# Substitutions in a nanobody against an N-acetyltransferase domain-containing protein

The target, an N-acetyltransferase domain-containing protein: MSFQIREATIDDIDALCSLTKELKGSSISYEDMNNRLQFVQMSPFDFLYVYEEEETIFGLLGFRIRENLEDVTRYGEISIISVDSTIRRKGIGQVLMDYAEQLAKTHNCIGTWLVSGTNRLEAHPFYKKLGYEVNGYRFVKYF

The starting nanobody, numbered sequentially like the target: QVQLQESGGGLVQPGGSLRLSCAASGTIIRRHLMGWYRQAPGKERELVASITKQDPTGYAESVEGRFTISRDNVKNTLYLQMNSLKPEDTAMYYCRDVNTNSWGQGTQVTVSS

Folding the sequences together gives this model.
Amino acid sequence: MSFQIREATIDDIDALCSLTKELKGSSISYEDMNNRLQFVQMSPFDFLYVYEEEETIFGLLGFRIRENLEDVTRYGEISIISVDSTIRRKGIGQVLMDYAEQLAKTHNCIGTWLVSGTNRLEAHPFYKKLGYEVNGYRFVKYF
Amino acid sequence: QVQLQESGGGLVQPGGSLRLSCAASGTIIRRHLMGWYRQAPGKERELVASITKQDPTGYAESVEGRFTISRDNVKNTLYLQMNSLKPEDTAMYYCRDVNTNSWGQGTQVTVSS
Repeated sequence: MSFQIREATIDDIDALCSLTKELKGSSISYEDMNNRLQFVQMSPFDFLYVYEEEETIFGLLGFRIRENLEDVTRYGEISIISVDSTIRRKGIGQVLMDYAEQLAKTHNCIGTWLVSGTNRLEAHPFYKKLGYEVNGYRFVKYF
Repeated sequence: QVQLQESGGGLVQPGGSLRLSCAASGTIIRRHLMGWYRQAPGKERELVASITKQDPTGYAESVEGRFTISRDNVKNTLYLQMNSLKPEDTAMYYCRDVNTNSWGQGTQVTVSS
């Protein structure tokens, strides 16, 4: 089996929109996704990758480097992860998580973290099996 | 088809040096997350050194200051310079391209008096 994880490019916009819709339930326009991609490409701390098999995109991974002020340490944040629902059981989610963890180690991060919504019941066992622990609350305020 | 071929292993005395090479074909490794791993008999495979496109490099604590990972983009080849070798460094060493989840066949490093 042959796959590649690679940086997202403008040719991937339609796939990025489709995979984001699966995760959020709502669409992001081509123009808005293109603007997001440009932001990531210009940032030294933000990364966007795609999982590709035979020129088809089946997954995406967003990654951010987070510096801490309290300690001279950093974390790798998995800011988004999405896998095409039509090809489950191929372990693509684990491949993307393994890539993110290796990338974090290479950047001398002390760990990785992510936020998973409380209503994502199927995802929580997946992260726990990978060794993630719940250790805090996310507080949010809208304006 | 991605292929990774390691070379440069061998028998060396403590305090000696070796340079491992990993020639890649079927993919361009310039922007890939690449790593060197090792496995001693009876132990699990462990990450030794890794490199990404932006020159961040990570090293296992056990090899700090002694090993250096590098990449030659013209030759499409990954290197591991190993200095001040110790008997504990004895292992099979593997090159990995994390972006394709490709592994080489391994090259044996043996550090013995």

None of these binders has been made or assayed, so every structure and binding effect is a prediction.

## Variant 1

Asparagine goes in place of the binder's Arg31, a CDR1 residue that forms a salt bridge with the target's Glu7. The modelled interaction is essentially unchanged, and the starting design remains the incumbent, the best so far. Asn31 finds no stable partner, while binder Leu47 picks up packing against target Lys105. The salt bridge appears dispensable.

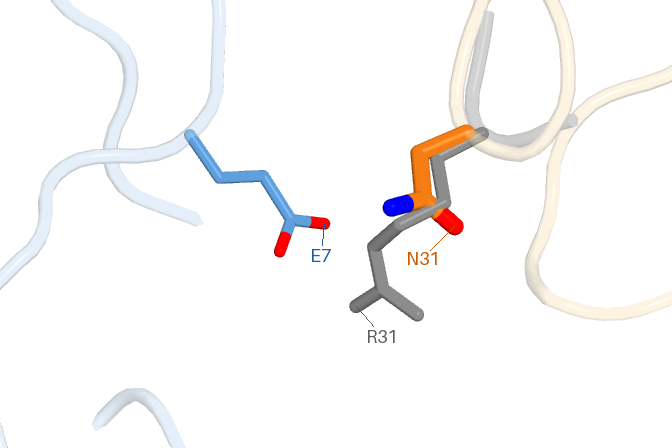
Asparagine in place of Arg31 near target Glu7, with the old side chain gray, the new one orange and target residues blue. Each close-up shows one of several predicted models, with close polar atoms joined by dashes; the text follows the consensus of the predictions, so the two can differ.

## Variant 2

The binder receives histidine in place of Gly58 (CDR2) and leucine in place of Asn99 (CDR3). Gly58 grazes target Lys105, Thr106 and Asn108; Asn99 hydrogen-bonds to the target's Ile5 backbone and Tyr99.

The modelled interaction gets much weaker, and both are discarded. No reliable binding mode emerges. Leucine cannot make side-chain hydrogen bonds and histidine may crowd the target, but either could be responsible.

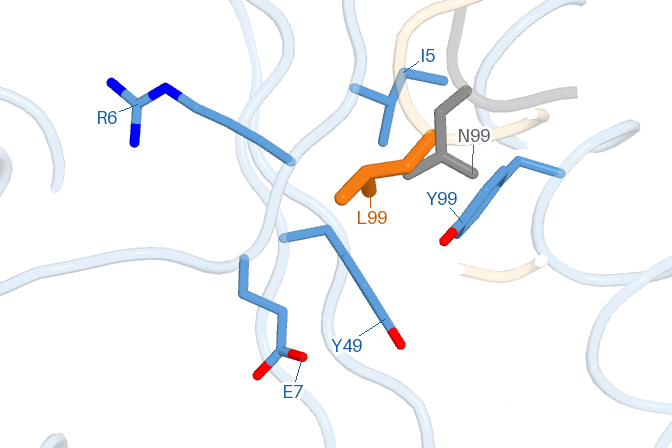
Leucine in place of Asn99, with target Ile5, Tyr49 and Tyr99.

## Variant 3

This binder has tyrosine in place of Ser50 and asparagine in place of Gly58, both in CDR2. Ser50 packs against and hydrogen-bonds to Thr106 in a target helix, which Gly58 also brushes.

The incumbent stays, as the modelled interaction gets far weaker and the binder's placement becomes uncertain. Both substitutions enlarge small residues, so crowding is a plausible cause.

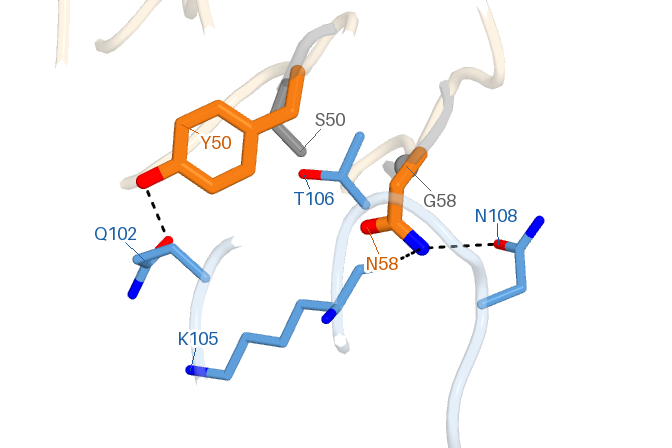
Tyrosine in place of Ser50 and asparagine in place of Gly58, near target Lys105, Thr106 and Asn108.

## Variant 4

Valine goes in place of binder Pro56, which rests against target His107 from CDR2. The modelled interaction gets stronger, making this the incumbent.

Val56 keeps the His107 contact. The binder's framework residues Tyr37 and Leu47 gain packing on target Gln102 and Lys105 respectively, although its Arg31 salt bridge, Lys53 packing and Thr57 backbone hydrogen bond lapse. Removing proline's backbone constraint may let the binder settle better against the helix.

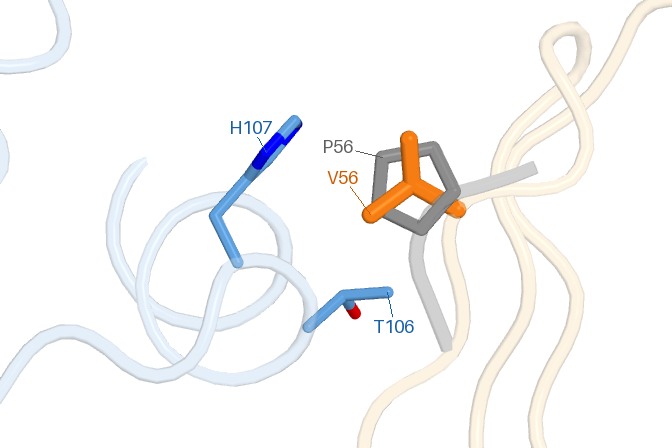
Valine in place of Pro56, beside target Thr106 and His107.

## Variant 5

Next is leucine in place of binder Thr52, a CDR2 residue lying against target Thr106. The modelled interaction stays about level, so threonine is retained.

Leu52 packs against target Leu103 instead. Elsewhere, contacts are traded: binder Arg31 regains its salt bridge to target Glu7, for example, while Lys53 loses its own. The gains and losses may cancel.

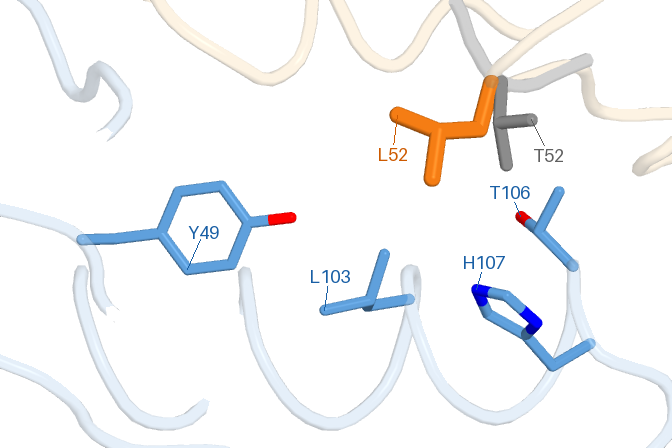
Leucine in place of Thr52, among target Leu103, Thr106 and His107.

## Variant 6

The binder takes glutamine in place of Ser50, serine in place of Gly58 and isoleucine in place of Asn101. In the incumbent, Ser50's side chain and Gly58's backbone hydrogen-bond to target Thr106, while Asn101 in CDR3 leans on target Phe3.

With no dependable pose, the modelled interaction gets much weaker, and none is kept. Crowding around Thr106 is again possible, though isoleucine may also contribute.

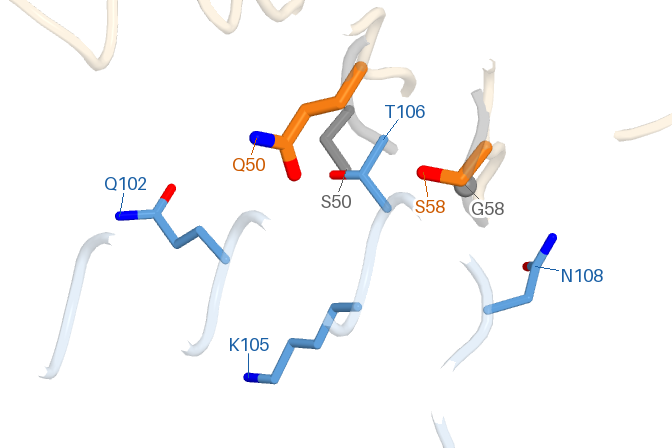
Glutamine in place of Ser50 and serine in place of Gly58, near target Gln102 and Thr106.

## Variant 7

Here the binder carries tyrosine in place of Leu33, arginine in place of Ser50 and glycine in place of Arg96. Leu33 in CDR1 nestles among target Tyr99, Gln102, Leu103 and Thr106. Ser50 hydrogen-bonds to Thr106, and Arg96 in CDR3 forms a salt bridge with target Asp98.

The modelled interaction gets far weaker, and the incumbent stands. The complex cannot be placed reliably. Added bulk against the helix, the missing charge, or both could explain this.

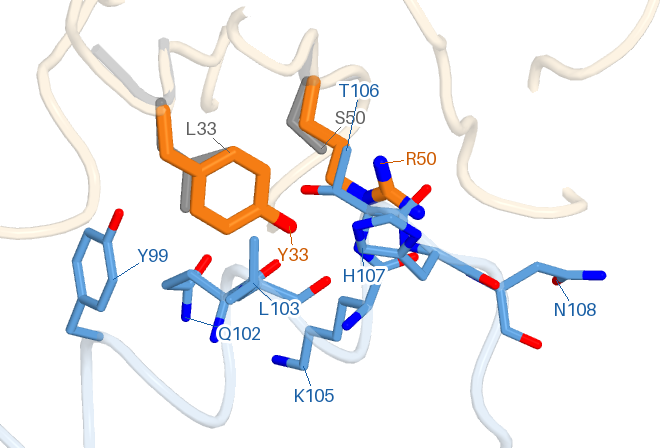
Tyrosine in place of Leu33 and arginine in place of Ser50, overlaid on the incumbent's pose near target Tyr99, Leu103 and Thr106.

## Variant 8

Isoleucine goes in place of binder Gly58, whose backbone bonds to that of target Thr106, and lysine in place of binder Asn101, which contacts target Phe3.

Both are dropped because the modelled interaction gets much weaker. No convincing pose remains. Branched isoleucine may obstruct the close backbone approach that glycine allows, but lysine's effect cannot be separated out.

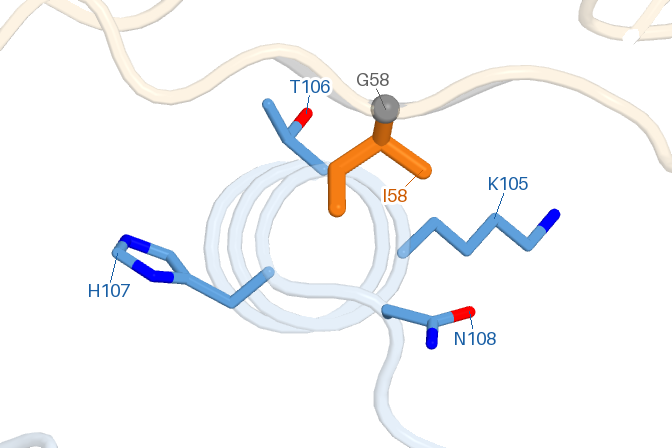
Isoleucine in place of Gly58, overlaid on the incumbent's pose beside target Thr106 and Asn108.

## Variant 9

This binder combines asparagine in place of Arg31, tyrosine in place of Thr57 and serine in place of Asn99. Arg31 currently has no lasting contact, and Thr57 in CDR2 skims target Thr106. Asn99 hydrogen-bonds to target Ile5 through both backbone and side chain, and packs against target Tyr99.

The modelled interaction gets stronger, and all three are carried forward. Asn31 has no steady partner, Tyr57 lightly touches target Thr106 and Asn108, and Ser99 keeps only the backbone bond to Ile5. Binder Gln54 gains a hydrogen bond to target Glu7. These contacts do not clearly explain the gain or credit any one substitution.

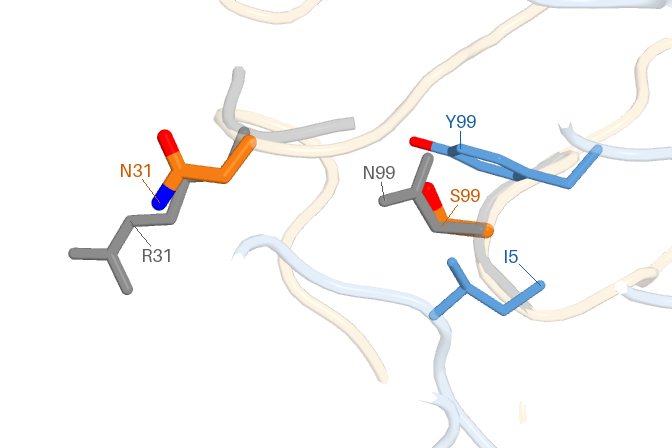
Serine in place of Asn99 and asparagine in place of Arg31, with target Ile5 and Tyr99.

## Variant 10

The binder gets serine in place of both Tyr57, which brushes target Thr106 and Asn108, and Arg96, which pairs with target Asp98. The modelled interaction gets weaker, so the incumbent holds.

Ser57 retains the same light contacts, whereas Ser96 has no stable partner. The lost salt bridge is the likelier cause, although it is not tested alone.

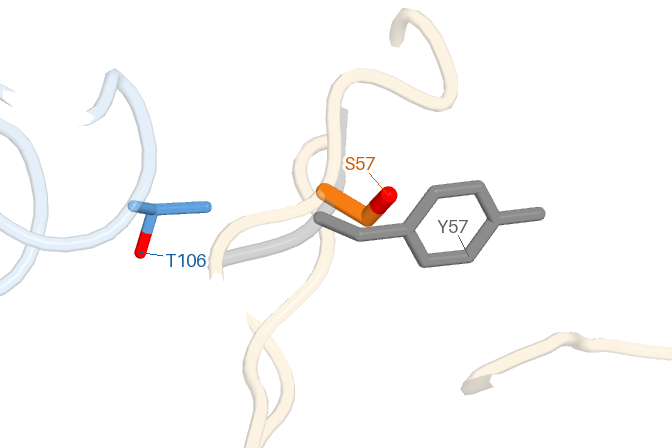
Serine in place of Tyr57, near target Thr106.

## Variant 11

In the binder's CDR2, asparagine goes in place of Thr52, which packs against target Thr106, and arginine in place of Tyr59, which grazes target Asn108. Little changes in the modelled interaction, and neither is adopted.

Asn52 hydrogen-bonds to target His107, Arg59 stays peripheral, and binder Gln54 loses its bond to target Glu7. Exchanging packing for a polar contact here seems to bring no net benefit.

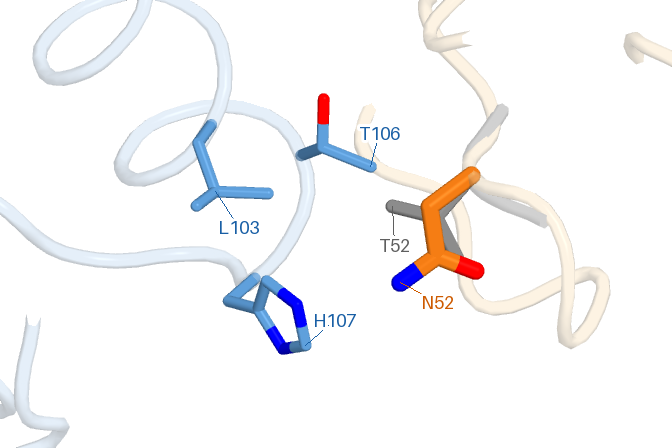
Asparagine in place of Thr52, among target Leu103, Thr106 and His107.

## Variant 12

The binder's CDR2 receives isoleucine in place of Thr52, which contacts target Thr106, and arginine in place of Lys53, which forms a salt bridge with target Glu7. This pair enters the incumbent, as the modelled interaction gets stronger.

Ile52 packs against both target Leu103 and Thr106. Arg53 merely brushes target Phe47, and neither it nor binder Gln54 bonds to Glu7. Isoleucine, branched like threonine but more hydrophobic, may succeed by spanning two residues where leucine packed against one. Arginine's share remains unknown.

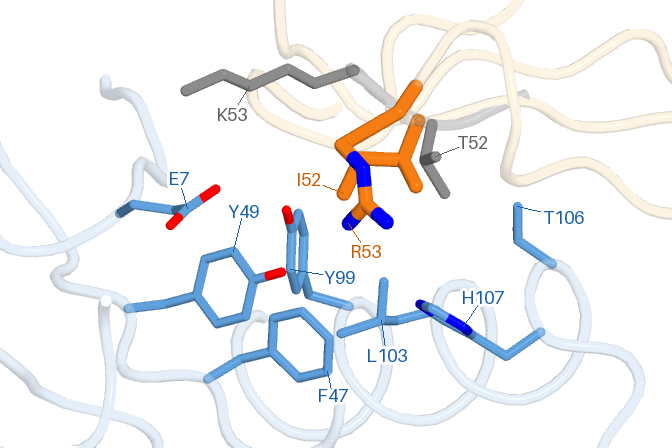
Isoleucine in place of Thr52 and arginine in place of Lys53, with target Glu7, Phe47, Leu103 and Thr106.

## Variant 13

Alanine goes in place of binder Ser50, which both packs against and hydrogen-bonds to target Thr106. The modelled interaction gets weaker, and serine stays.

Ala50 preserves the packing but cannot make the hydrogen bond. Since only a hydroxyl is removed, that bond probably matters: small size alone seems insufficient.

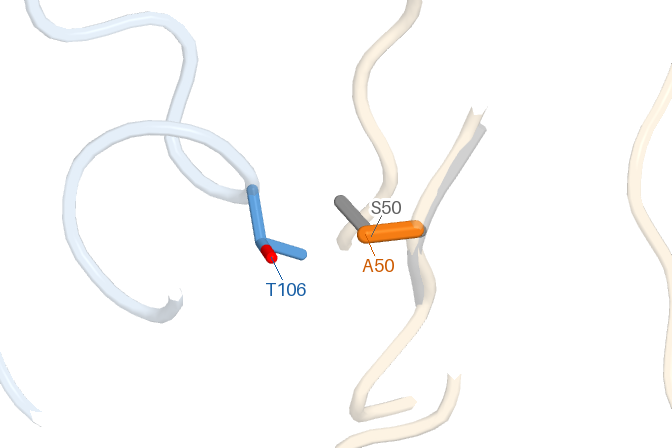
Alanine in place of Ser50, beside target Thr106.

## Variant 14

This binder has phenylalanine in place of Leu33, serine in place of Gly58 and leucine in place of Ser99. Leu33 packs along the target helix from Tyr99 to Thr106, Gly58 skims the helix's end, and Ser99 bonds backbone to backbone with target Ile5.

The modelled interaction gets much weaker, leaving the incumbent unchanged. No trustworthy pose is found. All three add bulk, and any could disturb the fit.

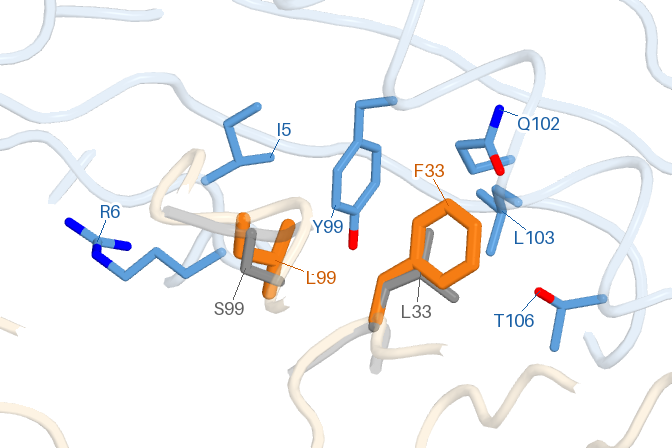
Phenylalanine in place of Leu33 and leucine in place of Ser99, overlaid on the incumbent's pose near target Ile5, Tyr99 and Leu103.

## Variant 15

The binder's CDR3 takes isoleucine in place of Ser99, the backbone partner of target Ile5, and valine in place of Asn101, which rests on target Phe3.

Neither is kept: the modelled interaction gets far weaker, with no well-defined placement. Branched hydrophobic side chains may disturb the loop's approach to the target strand, though their separate effects are unknown.

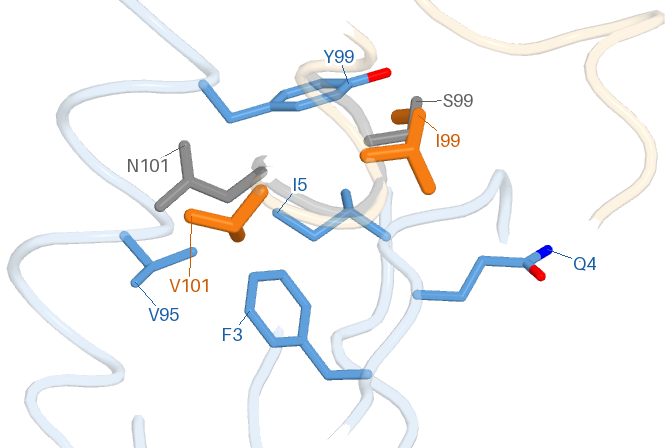
Isoleucine in place of Ser99 and valine in place of Asn101, overlaid on the incumbent's pose near target Phe3, Ile5 and Tyr99.

## What the target asks of a binder

The best design overall is variant 12: QVQLQESGGGLVQPGGSLRLSCAASGTIIRNHLMGWYRQAPGKERELVASIIRQDVYGYAESVEGRFTISRDNVKNTLYLQMNSLKPEDTAMYYCRDVSTNSWGQGTQVTVSS

It differs from the start by Asn31, Ile52, Arg53, Val56, Tyr57 and Ser99. Its modelled interaction is far stronger, and its interface is confidently predicted.

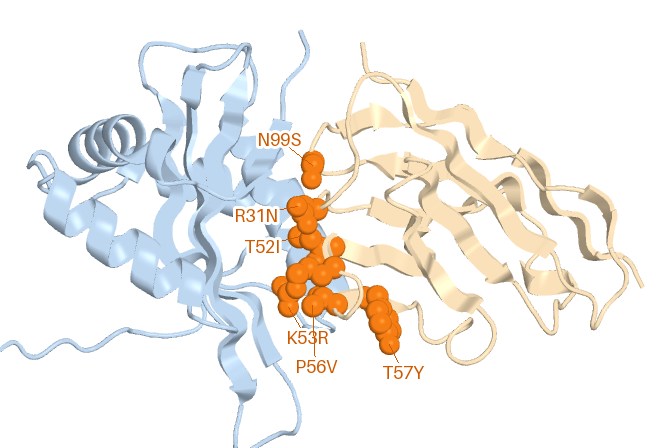
The final complex, with the target pale blue, the binder pale orange and the side chains that differ from the start as orange spheres.

The predictions favor aliphatic side chains against the target helix spanning Asp98 to His107. Binder Leu33, Ile52, Val56 and Val98 together cover target Tyr99, Gln102, Leu103, Thr106 and His107, while binder Leu47 meets target Lys105.

Among polar contacts, they favor a small hydroxyl side chain at binder position 50 for target Thr106, and probably Arg96 for target Asp98. Binder Tyr37 hydrogen-bonds to target Gln102, and Tyr57 makes a backbone hydrogen bond with target Asn108. A small polar residue at binder position 99 suits backbone pairing with target Ile5, and Asn101 lies against target Phe3. Salt bridges to target Glu7 appear optional.

The predictions disfavor replacing binder Gly58 or Asn101, enlarging Ser50, and putting aromatics at position 33 or bulky hydrophobic residues at position 99. Each appears only in combination with other substitutions, so these are cautions rather than isolated effects.